# Side-chain replacements in a minibinder against a Microvirga helix-hairpin-helix domain-containing protein

Target sequence: MGLDDPFPIEKCSGRVRGAILAEFQGRCPTIREVASISDAQWLTVPNIGPTTLEELRSMTHPVPNGESRPNPTGMPDGELLSRLNRLQRELNIIVGEIRARFSAGISKKNQPR

Starting binder sequence: SMMEAYEREKDAFIADYERKTAAIGAKTDRELAAVAGSEGERERARRIRRQMMIDLIILKHSWLDSGRALKAQL

Modelled complex:
Amino acid sequence: MGLDDPFPIEKCSGRVRGAILAEFQGRCPTIREVASISDAQWLTVPNIGPTTLEELRSMTHPVPNGESRPNPTGMPDGELLSRLNRLQRELNIIVGEIRARFSAGISKKNQPR
Amino acid sequence: SMMEAYEREKDAFIADYERKTAAIGAKTDRELAAVAGSEGERERARRIRRQMMIDLIILKHSWLDSGRALKAQL
């Protein structure tokens, strides 16, 4: 599926479809056009929340190999929990790396204990 | 200076994540309280907790992207 293909709007709920069409003045956008709108801008659109935004992103990034952005709305409950635990571990690694790069002794311990 | 701005950006970045995580938890707590004792409470609570997990996954992905971008600036 290429970026200049029409966005698969028929796979969206009627509410999501209506919101997309309103943003593009009744025209069905391309995948590139949907992907070009920032997360922050999408969240200002009526009836677009975090769950809907993730659905849109799964439709505009079908090409990335399976690690990059699996759609969580379709996962079983057990897989959601497993994914959260994995993400938390990755998050802890990134936080540690950011802190280590400062190496000036600034520590999370200055936060409320 | 550039170092002071970076440190401020780092602190704001971490604080923003913690605030958003707490907000998701607070929303979930309110929704669970709202369905307590209602007809279909068990299934509604399952859906509410499921939505919390989805919201957290989305937040963590967004935060990881931002954190990787911040790390790459160094």

All structures and effects on binding described here are computed rather than measured.

## I54A

Q: Is the I54A variant expected to keep, gain or lose binding to the target?

A: It is likely to lose binding. Alanine shortens a hydrophobic side chain in the binder's second helix, which may remove useful surface, but neither design is placed reliably enough to tell. The starting design remains the parent sequence, on which the next variant is built.

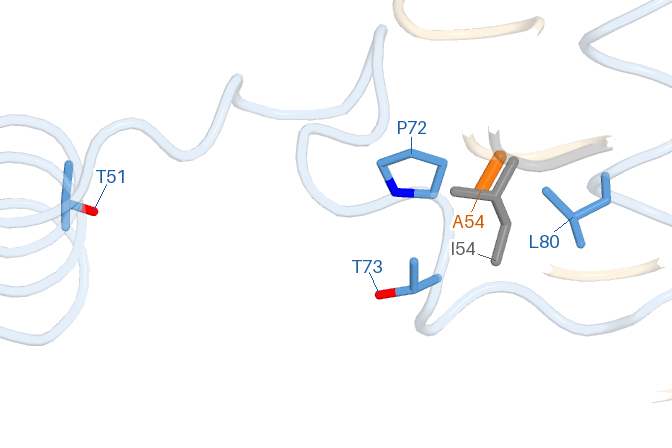
Binder replacement I54A, with the old side chain in gray, the new one in orange and target residues T51, P72, T73 and L80 in blue. Here and below, any dashes link polar atoms that lie close in one sampled model; only those that persist from model to model count as bonds in the text.

## Y6F

Q: Is predicted binding worse or better with Y6F?

A: Neither; it is about unchanged. The replacement removes a hydroxyl from an aromatic ring in the first helix. The binding geometry is uncertain with either ring, and the parent sequence keeps Y6.

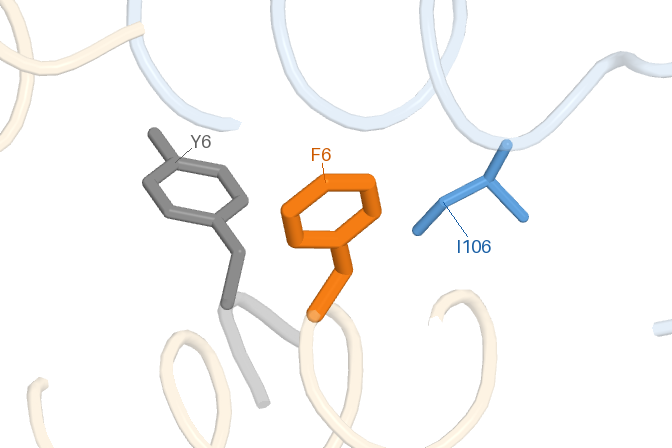
Y6F beside target I106, with the old binder laid onto the new pose.

## E7M

Q: Does E7M make this a better binder in the predictions?

A: No, it is much the same. Trading a negative charge in the first helix for a flexible hydrophobic side chain leaves the binder's placement unresolved, and the replacement is not kept.

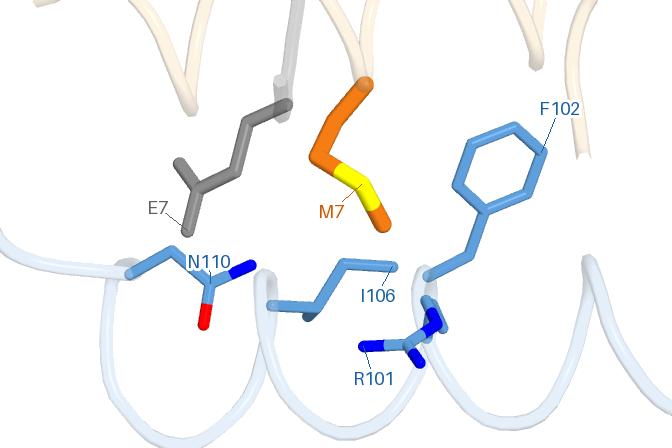
E7M with target R101, F102, I106 and N110.

## L74Y

Q: How is modelled binding affected by L74Y?

A: It isn't, really. Tyrosine at the binder's last position, in a loop, only grazes target R101, while the leucine has no dependable contacts to compare. The parent sequence keeps L74.

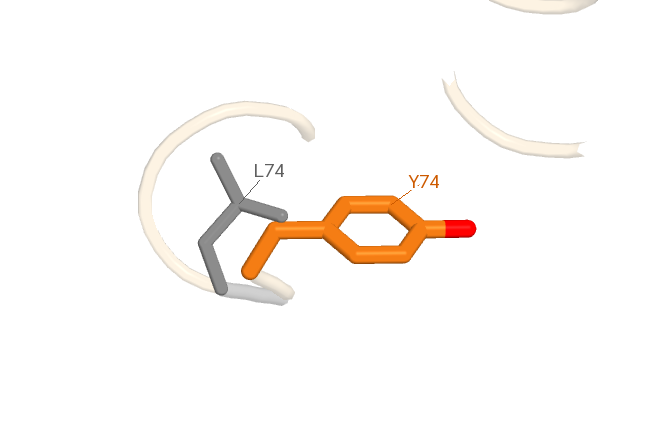
L74Y, with the old binder superimposed on the new pose.

## I14L

Q: Is binding expected to be tighter or looser after I14L?

A: Neither, really. Leucine moves a branch point in this first-helix side chain while preserving its size and hydrophobicity. Neither version settles into a clear position on the target, and I14 stays.

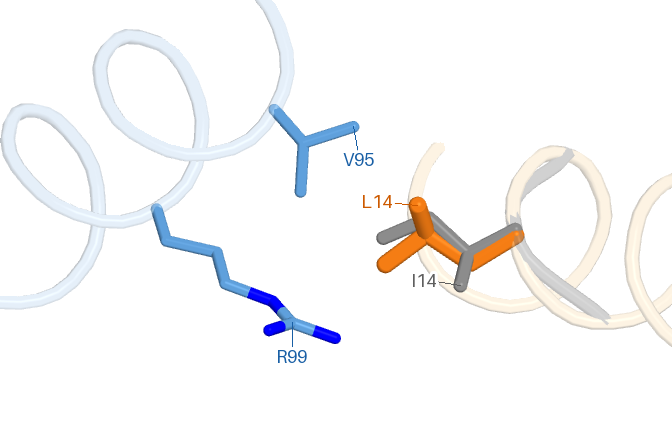
I14L near target V95 and R99, with the old binder laid onto the new pose.

## I54L+K60V+R68W

Q: Where does I54L+K60V+R68W stand relative to the parent sequence in predicted binding?

A: Behind it. The variant reshapes one hydrophobic side chain and removes two positive charges, all in the second helix. There are no trustworthy contacts to explain the loss or assign it to one replacement, and none is kept.

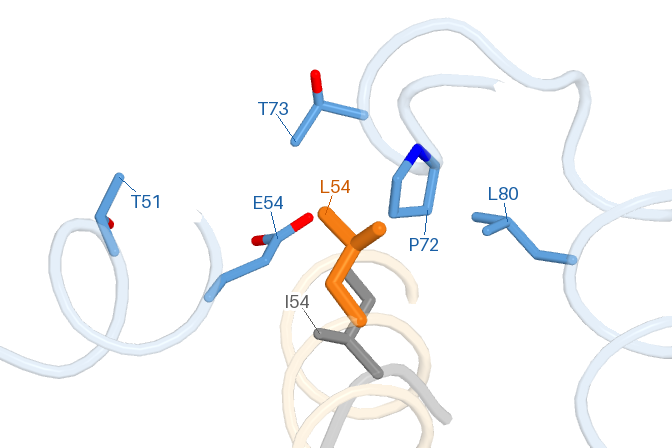
I54L with target T51, E54, P72, T73 and L80.

## K10F

Q: Should K10F be expected to keep, gain or lose binding?

A: It is likely to gain a great deal. Where the parent sequence has no clear placement, the variant sets F10, in its first helix, against target V95, I98, R99 and F102. An aromatic ring plausibly suits this largely hydrophobic patch, whereas lysine would bring a positive charge close to target R99. The K10F variant becomes the parent sequence.

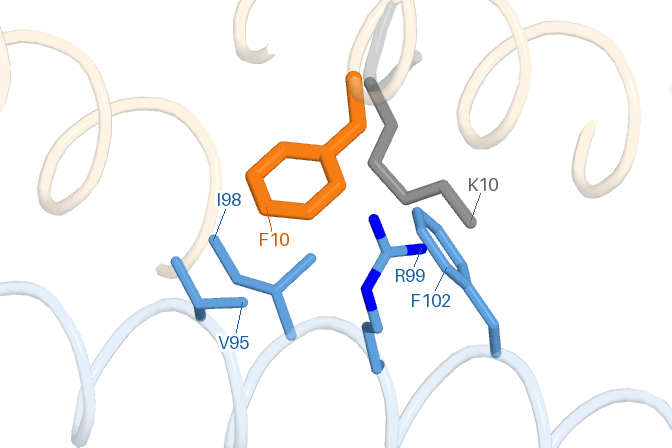
K10F among target V95, I98, R99 and F102, with the old binder laid onto the new pose.

## Y17N+I54E+K60R

Q: Is computed binding worse or better with Y17N+I54E+K60R?

A: Far worse. In the parent sequence, first-helix Y17 rests on target L91. In the second helix, I54 meets target P72 and L80, while K60 lies along target L84 and L87 and hydrogen-bonds to Q88. The variant can no longer be placed reliably. Putting polar side chains against hydrophobic surface is a likely cause, though no replacement is isolated, and all are dropped.

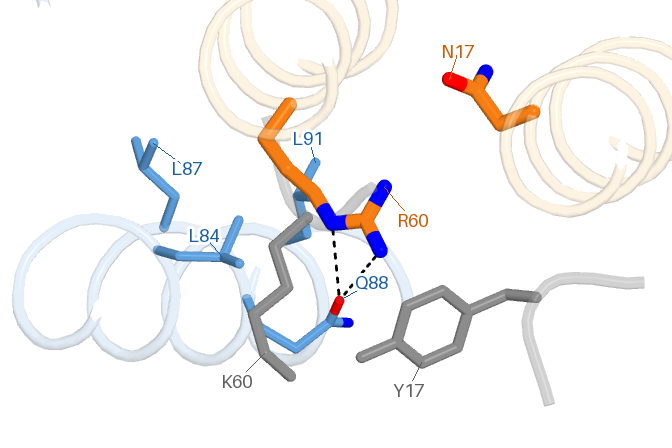
K60R and Y17N with target L84, L87, Q88 and L91.

## W63L

Q: Is W63L predicted to make this a better binder?

A: No, a much worse one. W63, in the binder's second helix, covers target L91, I94 and V95, and with leucine the binding geometry becomes uncertain. The smaller side chain may cover too little of that patch in this particular sequence. W63 stays.

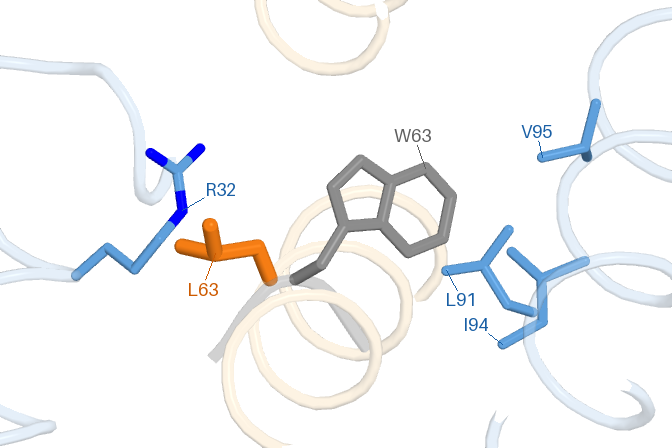
W63L near target R32, L91, I94 and V95, with the variant laid onto the earlier pose.

## H61E

Q: How does H61E affect predicted binding?

A: Positively. Histidine at this second-helix position touches target L87. Glutamate keeps that contact, reaches target R69 and forms a salt bridge with target R83, so matching the local positive charge probably explains the gain.

Elsewhere, binder M53 now meets target D77 and binder L74 meets target I98. Less favorably, binder R68 approaches the like charge of target R69, and binder K71 loses its packing against target E97. H61E joins K10F in the parent sequence.

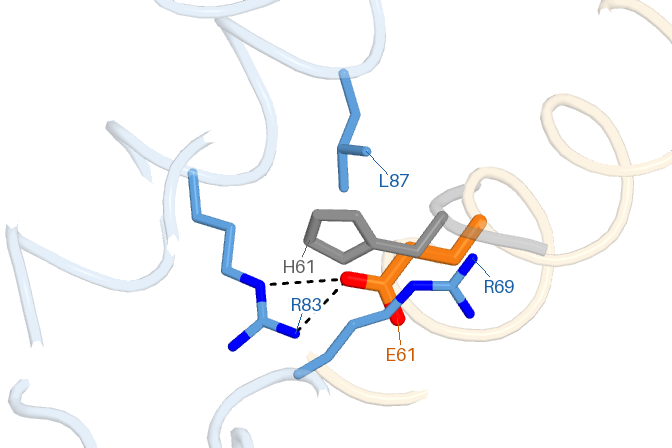
H61E with target R69, R83 and L87.

## F10L+I57L+K60R

Q: Is modelled binding tighter or looser after F10L+I57L+K60R?

A: Much looser. Binder L10 has no lasting contact where phenylalanine meets target V95, I98, R99 and F102. In the second helix, L57 keeps isoleucine's contacts with target P72, R83, L84 and L87 but loses L80, and binder W63 parts from target I94.

Binder R60 retains lysine's contacts, adding target L91 and a hydrogen bond to the backbone of target L84. Given the K10F result, the missing ring is a reasonable suspect, but the effects are not separated. The parent sequence is unchanged.

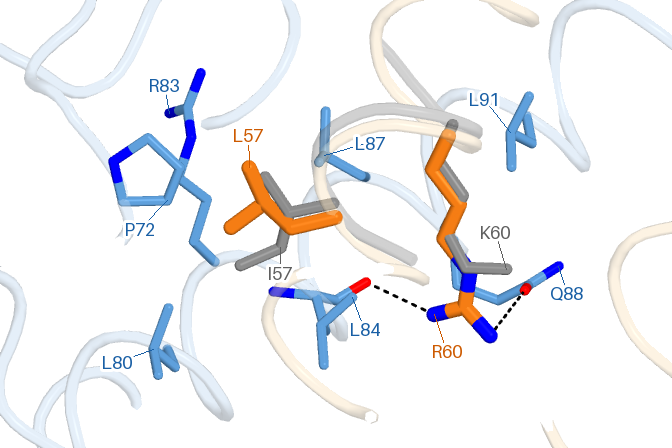
I57L and K60R with target P72, L80, R83, L84, L87, Q88 and L91.

## Y17Q+K60G+E61D

Q: Where do the predictions put Y17Q+K60G+E61D relative to the parent sequence?

A: Far behind. Binder Q17 only brushes the surface around target L91, where tyrosine sits firmly. Glycine gives up lysine's packing and its hydrogen bond to target Q88, and may also destabilize the helix. The shorter D61 keeps the salt bridge to target R83 but leaves target R69 and L87.

The binder shifts as well: its Y6 and E7 leave target F102, and its F10 trades target I98 for L91 and I94. Any of the replacements could contribute, and none is carried forward.

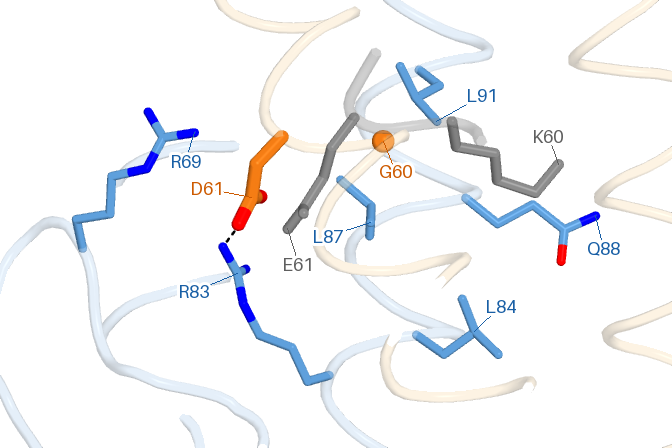
E61D and K60G with target R69, R83, L84, L87, Q88 and L91.

## I58Y

Q: Is the I58Y variant expected to keep, gain or lose binding?

A: It is likely to keep it. Isoleucine at this second-helix position makes no consistent contact, while tyrosine reaches target P72. That extra touch appears to add little, so the parent sequence keeps I58.

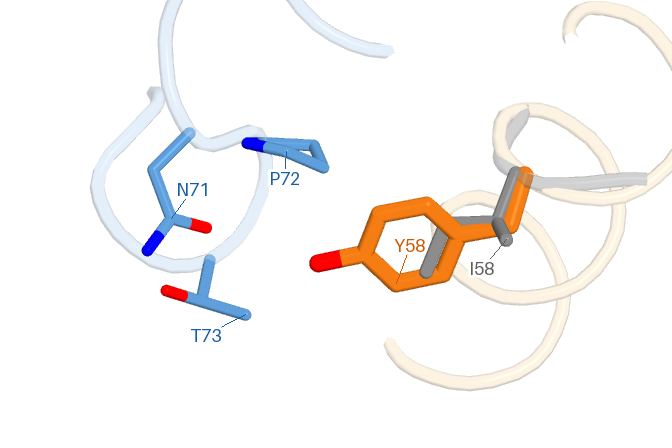
I58Y with target N71, P72 and T73.

## W63L on the K10F+H61E parent sequence

Q: With H61E in place, is predicted binding worse or better with W63L?

A: Far worse again. Tryptophan still spans target L91, I94 and V95, and replacing it leaves the binder without a well-defined position. The salt bridge from binder E61 does not seem to compensate, and the variant is set aside.

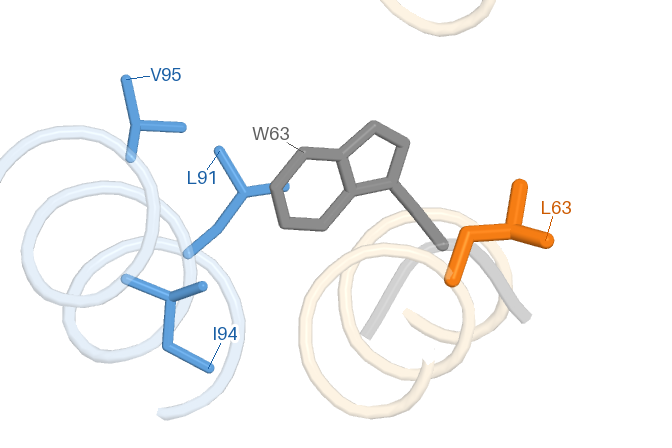
W63L near target L91, I94 and V95, with the variant superimposed on the earlier pose.

## E9T+I58Y+W63L

Q: Does E9T+I58Y+W63L make this a better binder, as modelled?

A: Yes, it does. Binder Y58 rests on target P72 and hydrogen-bonds to N71, while binder L63 keeps only target L91 from the tryptophan's patch. Position 9, in the first helix, has no stable contact before or after. Binder K60 gains target L91, and binder E61 adds a salt bridge to target R69. Binder M53, L64 and L74 lose contact with target D77, L87 and I98, respectively.

Alone, I58Y is predicted to be neutral and W63L very harmful, and E9T is not tried separately. A small adjustment in fit may let them work together, but the contacts do not fully explain the reversal. All three enter the parent sequence.

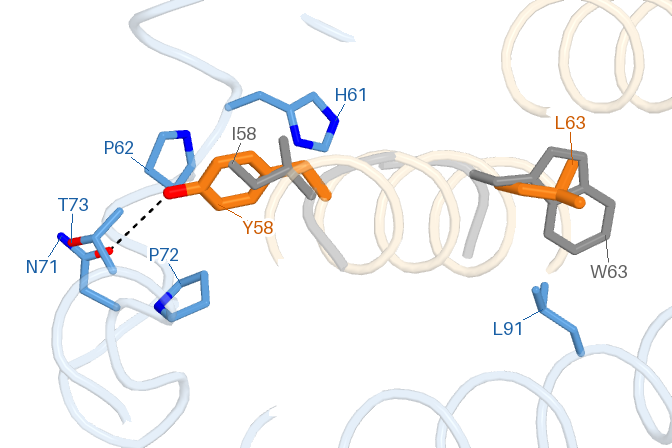
W63L and I58Y with target residues including N71, P72, T73 and L91, with the old binder laid onto the new pose.

## I57D

Q: How is computed binding affected by I57D?

A: Very negatively. Binder I57 nestles among target P72, L80, R83, L84 and L87, whereas the aspartate variant has no reliable placement. Burying a charge among those leucines probably costs more than any attraction to target R83 could repay. I57 stays.

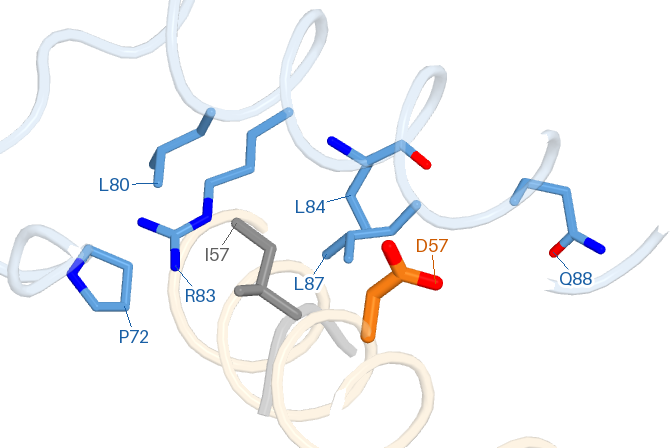
I57D among target P72, L80, R83, L84, L87 and Q88, with the variant laid onto the earlier pose.

## Y6M+M53V+K60L

Q: Is tighter or looser binding predicted after Y6M+M53V+K60L?

A: Looser. Binder M6 still meets target F102, and second-helix V53 still meets target L80, L81 and L84. Binder L60 touches target L87 and Q88, but lacks lysine's hydrogen bond to Q88 and its contacts with target L84 and L91. Binder Y58 also loses its hydrogen bond to target N71.

These losses may outweigh new packing by binder I14, L64 and L70, although no single replacement can be blamed. The parent sequence stands.

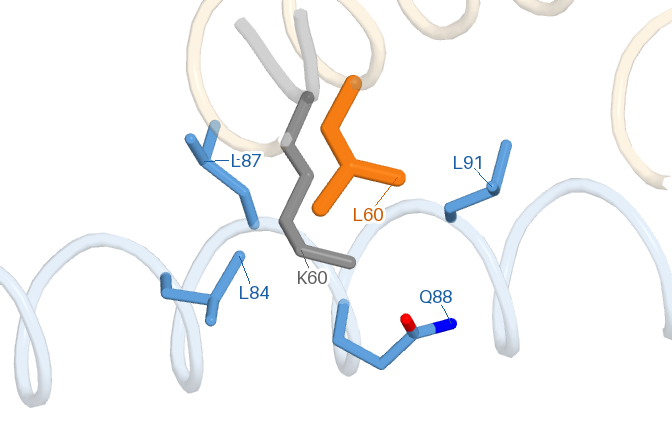
K60L with target L84, L87, Q88 and L91.

## L64M

Q: Where does L64M stand against the parent sequence in expected binding?

A: Far behind. L64, in the binder's second helix, sits against target E90, L91 and I94, and with methionine the arrangement of the complex is uncertain. Both side chains are hydrophobic, which suggests that leucine's compact, branched shape matters here. L64 is kept.

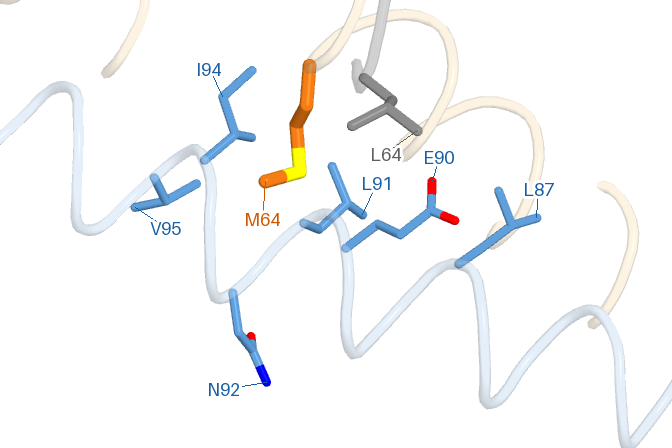
L64M near target L87, E90, L91 and I94, with the variant laid onto the earlier pose.

## What this target wants from a binder

The best design carries E9T+K10F+I58Y+H61E+W63L. It is predicted to bind far better than the start, with a confidently modelled interface.

Final binder sequence: SMMEAYERTFDAFIADYERKTAAIGAKTDRELAAVAGSEGERERARRIRRQMMIDLIYLKESLLDSGRALKAQL

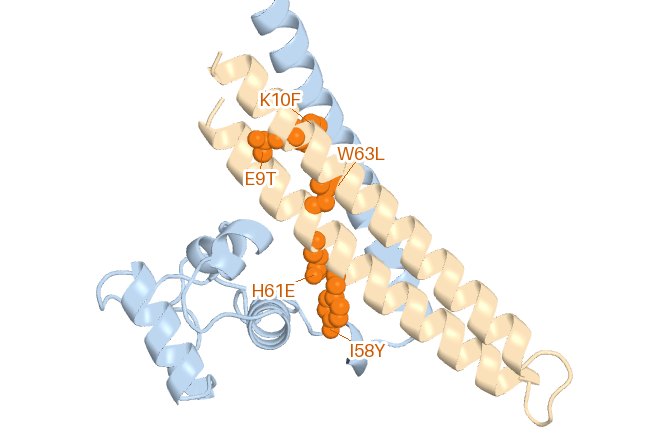
The final complex, with the target in pale blue, the binder in pale orange and side chains that differ from the start as orange spheres.

The predictions favor two binder helices covering the target's hydrophobic helical face from L80 to F102. The clearest preferences on the binder are phenylalanine at 10 for the patch around target I98 and F102, a hydrophobic isoleucine at 57 among the target's leucines, and leucine at 64 against target L91 and I94. Binder Y17, M53 and I54 extend this packing.

Along the edges, the predictions favor complementary polar groups, especially glutamate at binder position 61 beside target R69 and R83. In the final model, binder R46 and R50 also pair with target D77, and binder D11 with target R99. Lysine at 60 combines packing with a hydrogen bond to target Q88. Every variant replacing it fares worse, though always alongside other replacements.

The predictions argue against lysine at binder position 10, alanine at 54, aspartate at 57 and methionine at 64. At 63 they favor tryptophan when that position changes alone, and leucine only in the company of E9T+I58Y.